# Mutating a minibinder against a QdtA cupin domain protein

The target is the sugar 3,4-ketoisomerase QdtA cupin domain-containing protein from Bacteria candidate phyla.

Target sequence: MEWHAHRFHEDARRRGFYDIIPGLPGEMNFSHMPTGVICGLHMHKQHTDYFSVAKGSILMRLIYEDGHPEEKFVVSEYTRQTIIIPPGVWHGYKALEPTVLIFYINQKFDITDELRRSTQPEDWTMEIK

Starting binder: NKGYTEEELSALRQIAAAEGQPGVTPEDMIKGYDAHIAKFPPDSEFAKFLKDLREAQVKLLKAAQQ

Predicted starting complex, target first:
Amino acid sequence: MEWHAHRFHEDARRRGFYDIIPGLPGEMNFSHMPTGVICGLHMHKQHTDYFSVAKGSILMRLIYEDGHPEEKFVVSEYTRQTIIIPPGVWHGYKALEPTVLIFYINQKFDITDELRRSTQPEDWTMEIK
Amino acid sequence: NKGYTEEELSALRQIAAAEGQPGVTPEDMIKGYDAHIAKFPPDSEFAKFLKDLREAQVKLLKAAQQ
């Protein structure tokens, strides 16, 4: 038996566990997100993102630079598909309830390949009662 | 507060279960949104949220027609 240490990050938005499976060409990750937490918008030019919800639900937003309309949709633990986001697409998500998000990137994480774009809270409406 | 009501969460989960299923079209999603919207007060924040998601499907449908 041997141990493999996760790359770990915790802040107010999430408790994240990264690169959890050694020997993959990319990184398999998961995170815990409290209700109402927003991550993104992010864009990467060199890798593809794969998203699935193991518990809870998110509002996903995809924003395209090629004129394709913005996509907004809900993904939950009842969704039986993986979201596949190609390089060059802006993406972000809001936890609609306590959520466990699973995601894979098909290369090792490269911080120099992360573009960020801010949003306002009203861009993600609904107000939490 | 706890966030969404049980009725609101039930609607979101049913919508999410349909989203991205093979053979489900923007037209199908629009019909689904309309059915769920009808269950809530028309000026409620939740109804407005569902209408915003519905409008995103309308835009996808219009783009596909070009």

Every structure and binding effect here comes from a prediction model, so each is a plausible guess rather than a measurement.

1. G3A adds a methyl group in the binder's opening loop, where G3 has no steady contact with the target. This variant is predicted to be a weaker binder than the parent sequence, here the starting design. It cannot be placed reliably on the target, so contacts offer no explanation, though the loop may need glycine's flexibility.

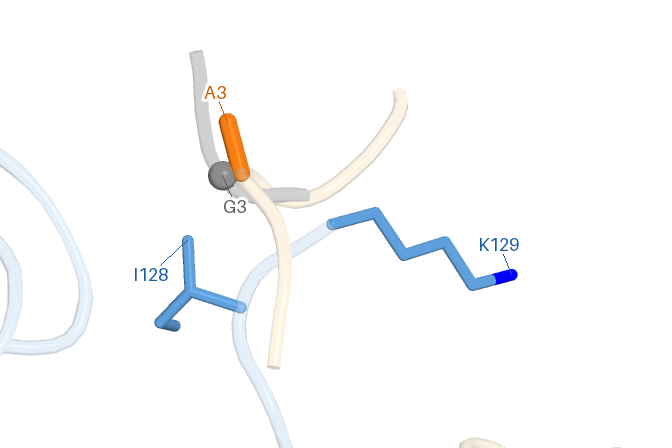
G3A in an overlay near target I128 and K129, with the old side chain gray, the new one orange and target residues blue. The close-ups each come from a single predicted structure, whose polar contacts are dashed; the description keeps to bonds found in a majority of the models.

2. N1S shortens the binder's first residue, which also has no lasting target contact. Set against the parent sequence, its computed binding is far superior, and N1S is carried forward. S1 still makes no steady contact, but binder A17 now meets target Y78, and binder E19 gains a backbone hydrogen bond to target Q81. The benefit is presumably indirect.

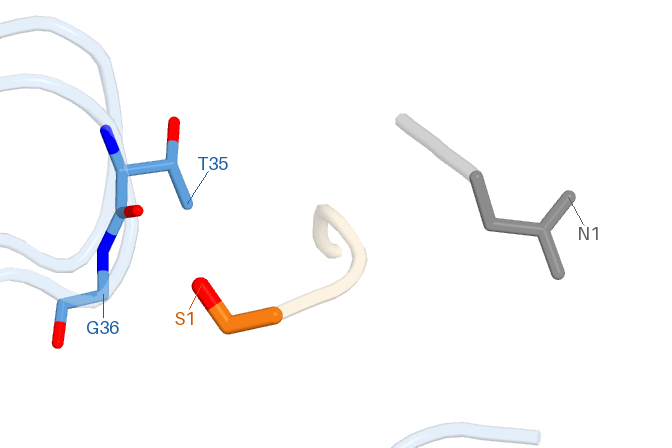
N1S in an overlay, with target T35 and G36.

3. Q21S/D52E changes a loop glutamine that hydrogen-bonds to the backbone of target T79 and a helix 3 aspartate that forms a salt bridge with target K72. The mutant should bind less avidly than the parent sequence. S21 only grazes target Q81, E52 trades the salt bridge for contact with target T125, and binder G20 loses its backbone hydrogen bond to Q81. Side-chain length may matter at either position.

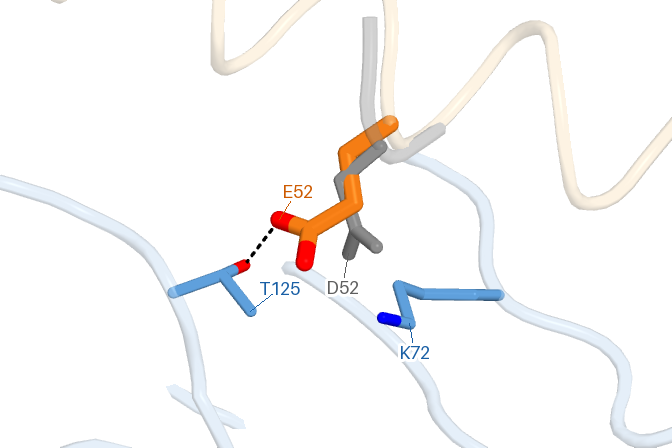
D52E, with target K72 and T125.

4. A16Y/D52W introduces two aromatic rings. In helix 1, A16 sits against target V74, V75 and S76 and makes a backbone hydrogen bond to T79, while binder D52 pairs with target K72. Interaction with the target is predicted to be strongly disfavoured. No dependable binding mode emerges, perhaps because tyrosine crowds a snug site, tryptophan removes a charge pair, or both.

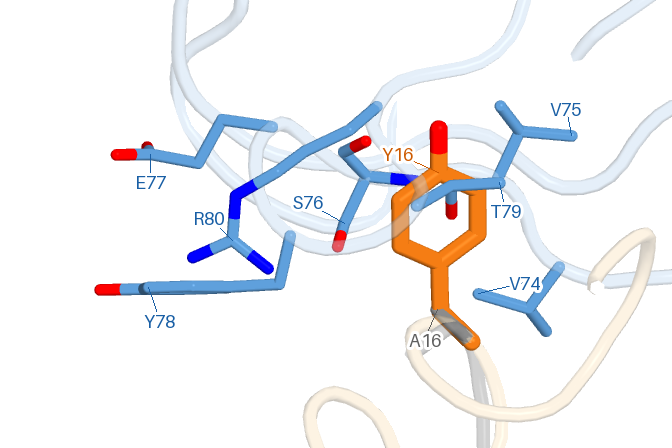
A16Y in an overlay, with target residues V74 through R80.

5. E19Q/E45L/A56N alters loop residue E19, which touches target F73 and Q81, and helix 3 residues E45 and A56, which rest on target M126 and K72 respectively. The variant is expected to bind more tightly, and becomes the parent sequence. Q19 keeps the same contacts, and L45 lies against target E127. N56 meets target E71 and K72 and hydrogen-bonds to the backbone of E70 and K72. Those bonds could help, as could shedding two negative charges near an acidic surface, but the effects cannot be separated.

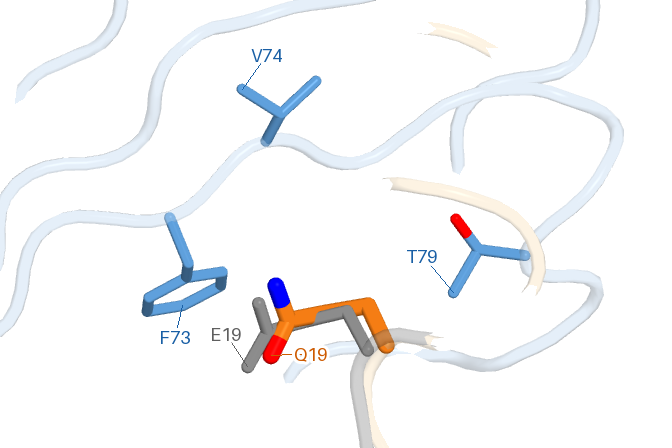
E19Q, with target F73, V74 and T79.

6. F49Y adds a hydroxyl to a helix 3 ring that leans on target L59 and M126. Adding it should make binding weaker. Y49 leaves both partners for target T125, while binder K48 picks up M126. The polar hydroxyl probably suits this greasy patch poorly.

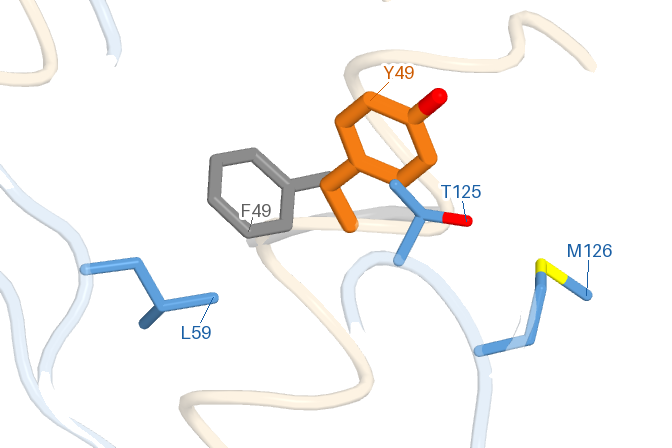
F49Y, with target L59, T125 and M126.

7. K48L/D52N removes two charges from helix 3: K48 has no steady partner, and D52 pairs with target K72. The variant is modelled as a much weaker binder than the parent sequence, with no reliable position on the target. Asparagine is close to aspartate in size, which points to the lost charge, although K48L may contribute.

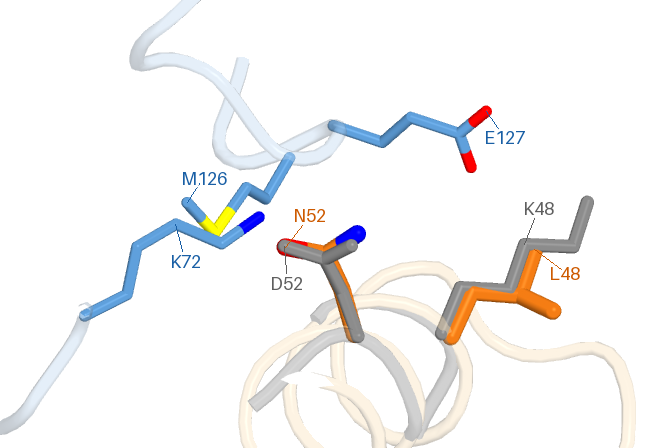
D52N and K48L in an overlay, with target K72, M126 and E127.

8. F49L/A63F removes the ring touching target L59 and M126 and adds one late in helix 3, where A63 touches target P69. Compared with the parent sequence, predicted binding is superior, and both mutations are kept. L49 retains M126, F63 covers target H68 as well as P69, and binder L12 gains contact with target V74. The broader surface of F63 is a plausible reason, though neither mutation is tested alone.

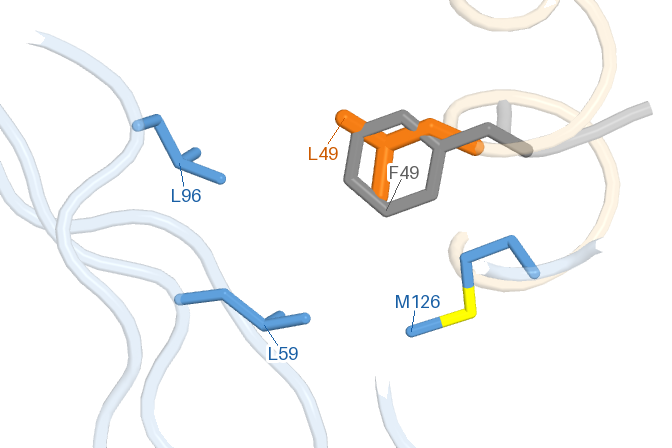
F49L, with target L59, L96 and M126.

9. A16T puts a small branched residue where alanine contacts target S76 and makes a backbone hydrogen bond to T79. The mutant should bind about as well as the parent sequence, which stays unchanged. T16 only brushes target V74 and T79. Binder Q19 leaves target F73 but gains hydrogen bonds to Q81 and the V74 backbone, while binder L12 and G20 lose their links to target L96 and Q81. Gains and losses seem to cancel.

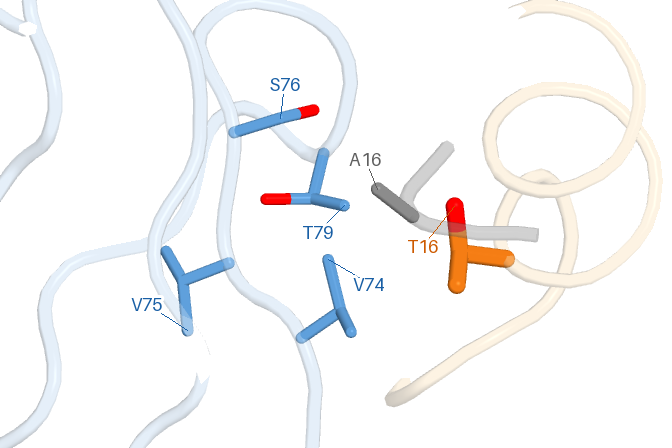
A16T, with target V74, V75, S76 and T79.

10. A16I/D52Q enlarges the alanine beside target S76 and neutralizes the partner of target K72. In the prediction, interaction is heavily disfavoured, and the binder finds no convincing placement. Since branched threonine is tolerated at position 16, the missing salt bridge is a likely cause, though isoleucine's extra bulk could also hurt.

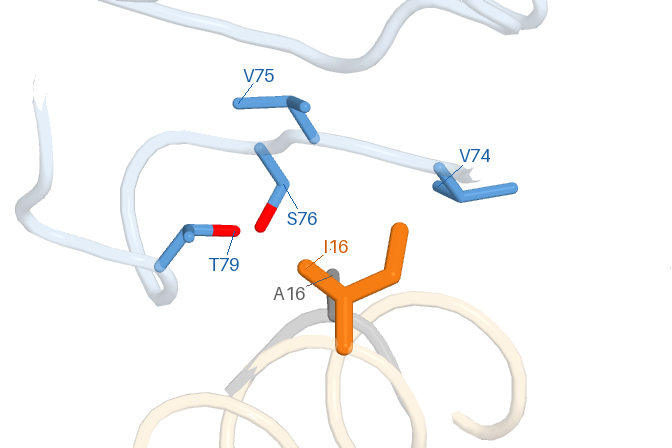
A16I in an overlay, with target V74, V75, S76 and T79.

11. R13M/L49F replaces a helix 1 arginine that lies on target Y78 and forms a salt bridge with E97, and restores phenylalanine where binder L49 touches target M126. The variant is expected to bind far less tightly than the parent sequence. M13 keeps Y78 but cannot pair with E97, and F49 meets target L59 and T125. Binder L12 loses target V74 and L96, and binder Q19 loses its backbone bond to target Q81. The salt bridge may help seat helix 1, but L49F could share the blame.

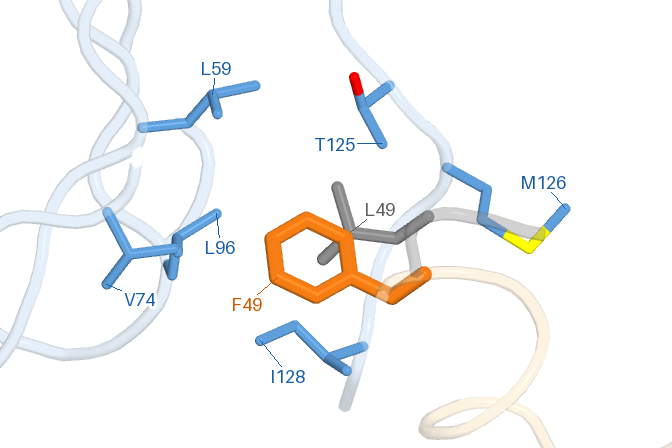
L49F, with target L59, V74, L96, T125, M126 and I128.

12. L53D/N56T changes two helix 3 residues that press against target K72, with N56 also bonding to the target backbone. Adding these mutations should make binding much weaker. No trustworthy complex results. Burying an aspartate is probably costly even beside a lysine, and threonine may be too short to make asparagine's hydrogen bonds.

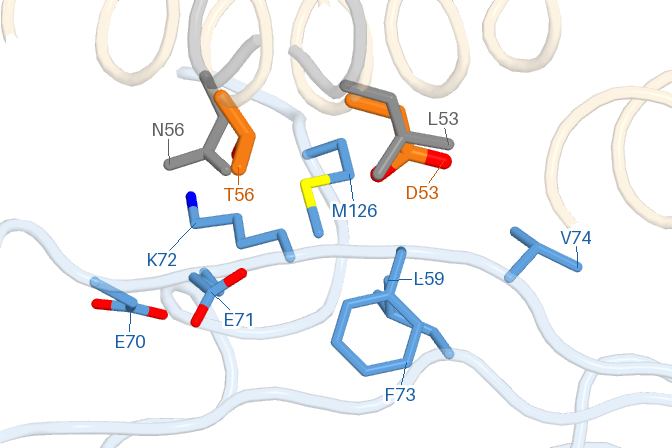
L53D and N56T in an overlay, with target L59, E70 through V74, and M126.

13. A16H/A17T enlarges neighbouring helix 1 alanines, the first touching target S76 and T79 and the second Y78. This variant is predicted to be a weaker binder than the parent sequence. H16 rests on target V74, and T17 merely skims target Y78 and R80. Binder Q19 swaps target F73 for T79 and gains hydrogen bonds to V74 and Q81, while binder L12 loses target V74 and L96. The added bulk may nudge the helix out of place.

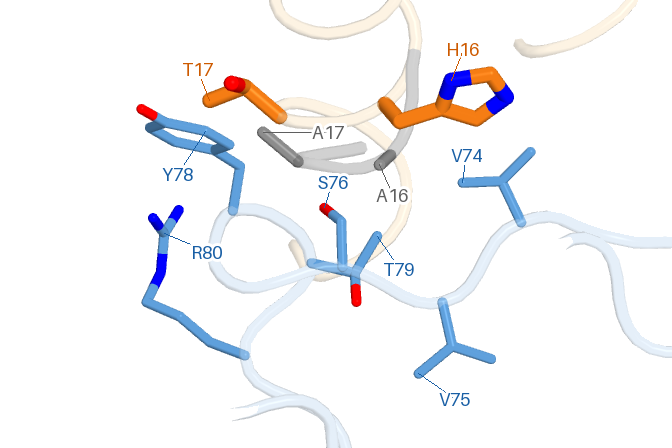
A16H and A17T, with target V74, V75, S76, Y78, T79 and R80.

14. L12K/A17G mutates the leucine lying on target V74 and L96 and the alanine against target Y78. Set against the parent sequence, its computed binding is far inferior, with no settled position on the target. Lysine brings charge to a hydrophobic patch and glycine tends to loosen helices, so either could be responsible.

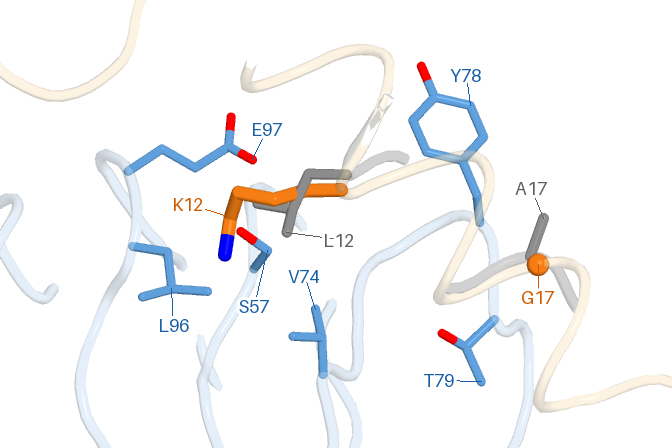
L12K and A17G in an overlay, with target S57, V74, Y78, T79, L96 and E97.

15. R13Q/K48E/L60V changes the arginine touching target Y78 and E97, a lysine without a steady partner, and a helix 3 leucine on target P69 and E71. The mutant is expected to bind far less avidly than the parent sequence. Its placement is uncertain, but possible causes include the lost salt bridge, a more negative binder facing acidic residues, and valine's shorter reach.

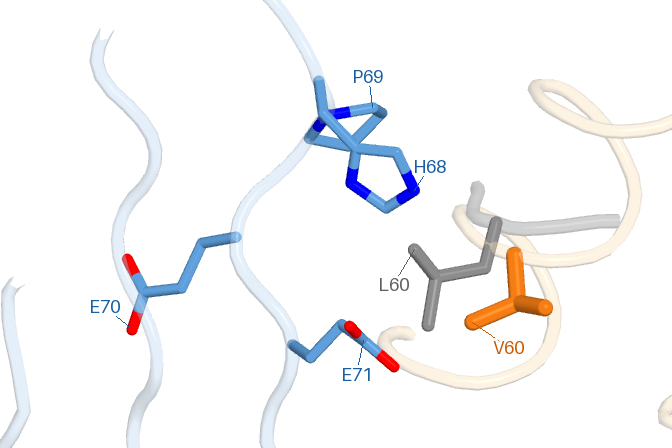
L60V in an overlay, with target H68, P69, E70 and E71.

16. Q21L puts a hydrophobic residue in place of the loop glutamine bonded to the backbone of target T79. Interaction is predicted to be disfavoured relative to the parent sequence. L21 hardly reaches target Q81, and binder G20 loses its backbone bond there, just as with Q21S/D52E. Glutamine's amide likely holds this loop against the target.

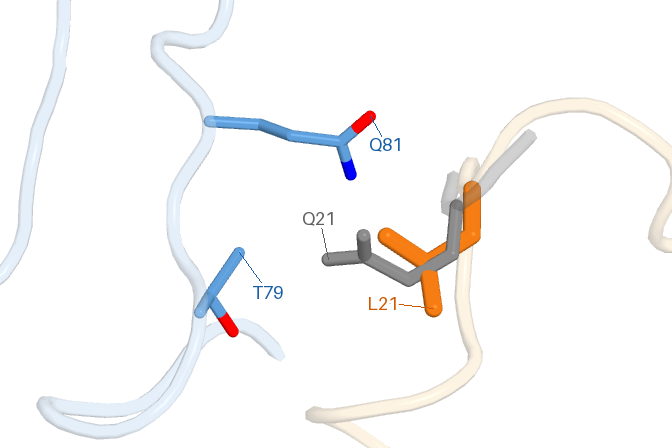
Q21L, with target T79 and Q81.

The best design overall is variant 8, carrying N1S/E19Q/E45L/F49L/A56N/A63F. It is predicted to bind far better than the starting binder, with a confidently modelled interface.

Final sequence: SKGYTEEELSALRQIAAAQGQPGVTPEDMIKGYDAHIAKFPPDSLFAKLLKDLRENQVKLLKFAQQ

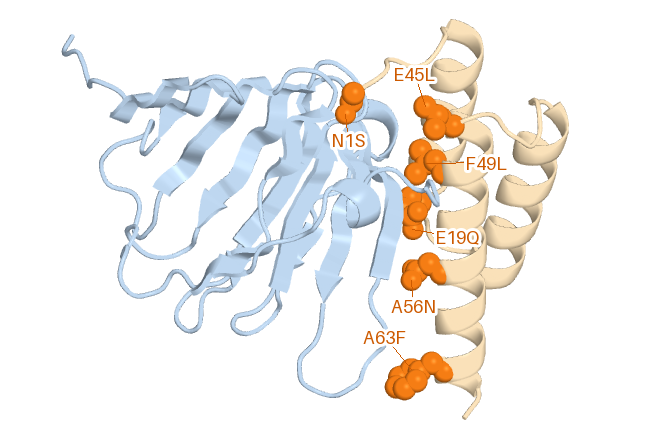
The final complex, with the target pale blue, the binder pale orange and side chains that differ from the start as orange spheres.

On the binder's helix 1, the predictions favour a hydrophobic L12 against target V74 and L96, a positive R13 for target E97, and small residues at 16 and 17, with threonine tolerated at 16. In the following loop, they favour glutamine at 21 to bond with target T79, alongside backbone bonds from binder Q19 and G20 to target Q81. Serine is preferred to asparagine at position 1, for reasons no direct contact explains.

On helix 3, the favoured design surrounds target K72 with an acidic D52, a hydrophobic L53 and a hydrogen-bonding N56. Nonpolar L45, L49, L60 and F63 flank these, reaching target M126 and E127 at one end and H68 and P69 at the other. The predictions argue against alanine at binder position 3, leucine at 21 and tyrosine at 49. Combined mutations also suggest avoiding the loss of either salt bridge, charges at 12 or 53, and bulky side chains at 16.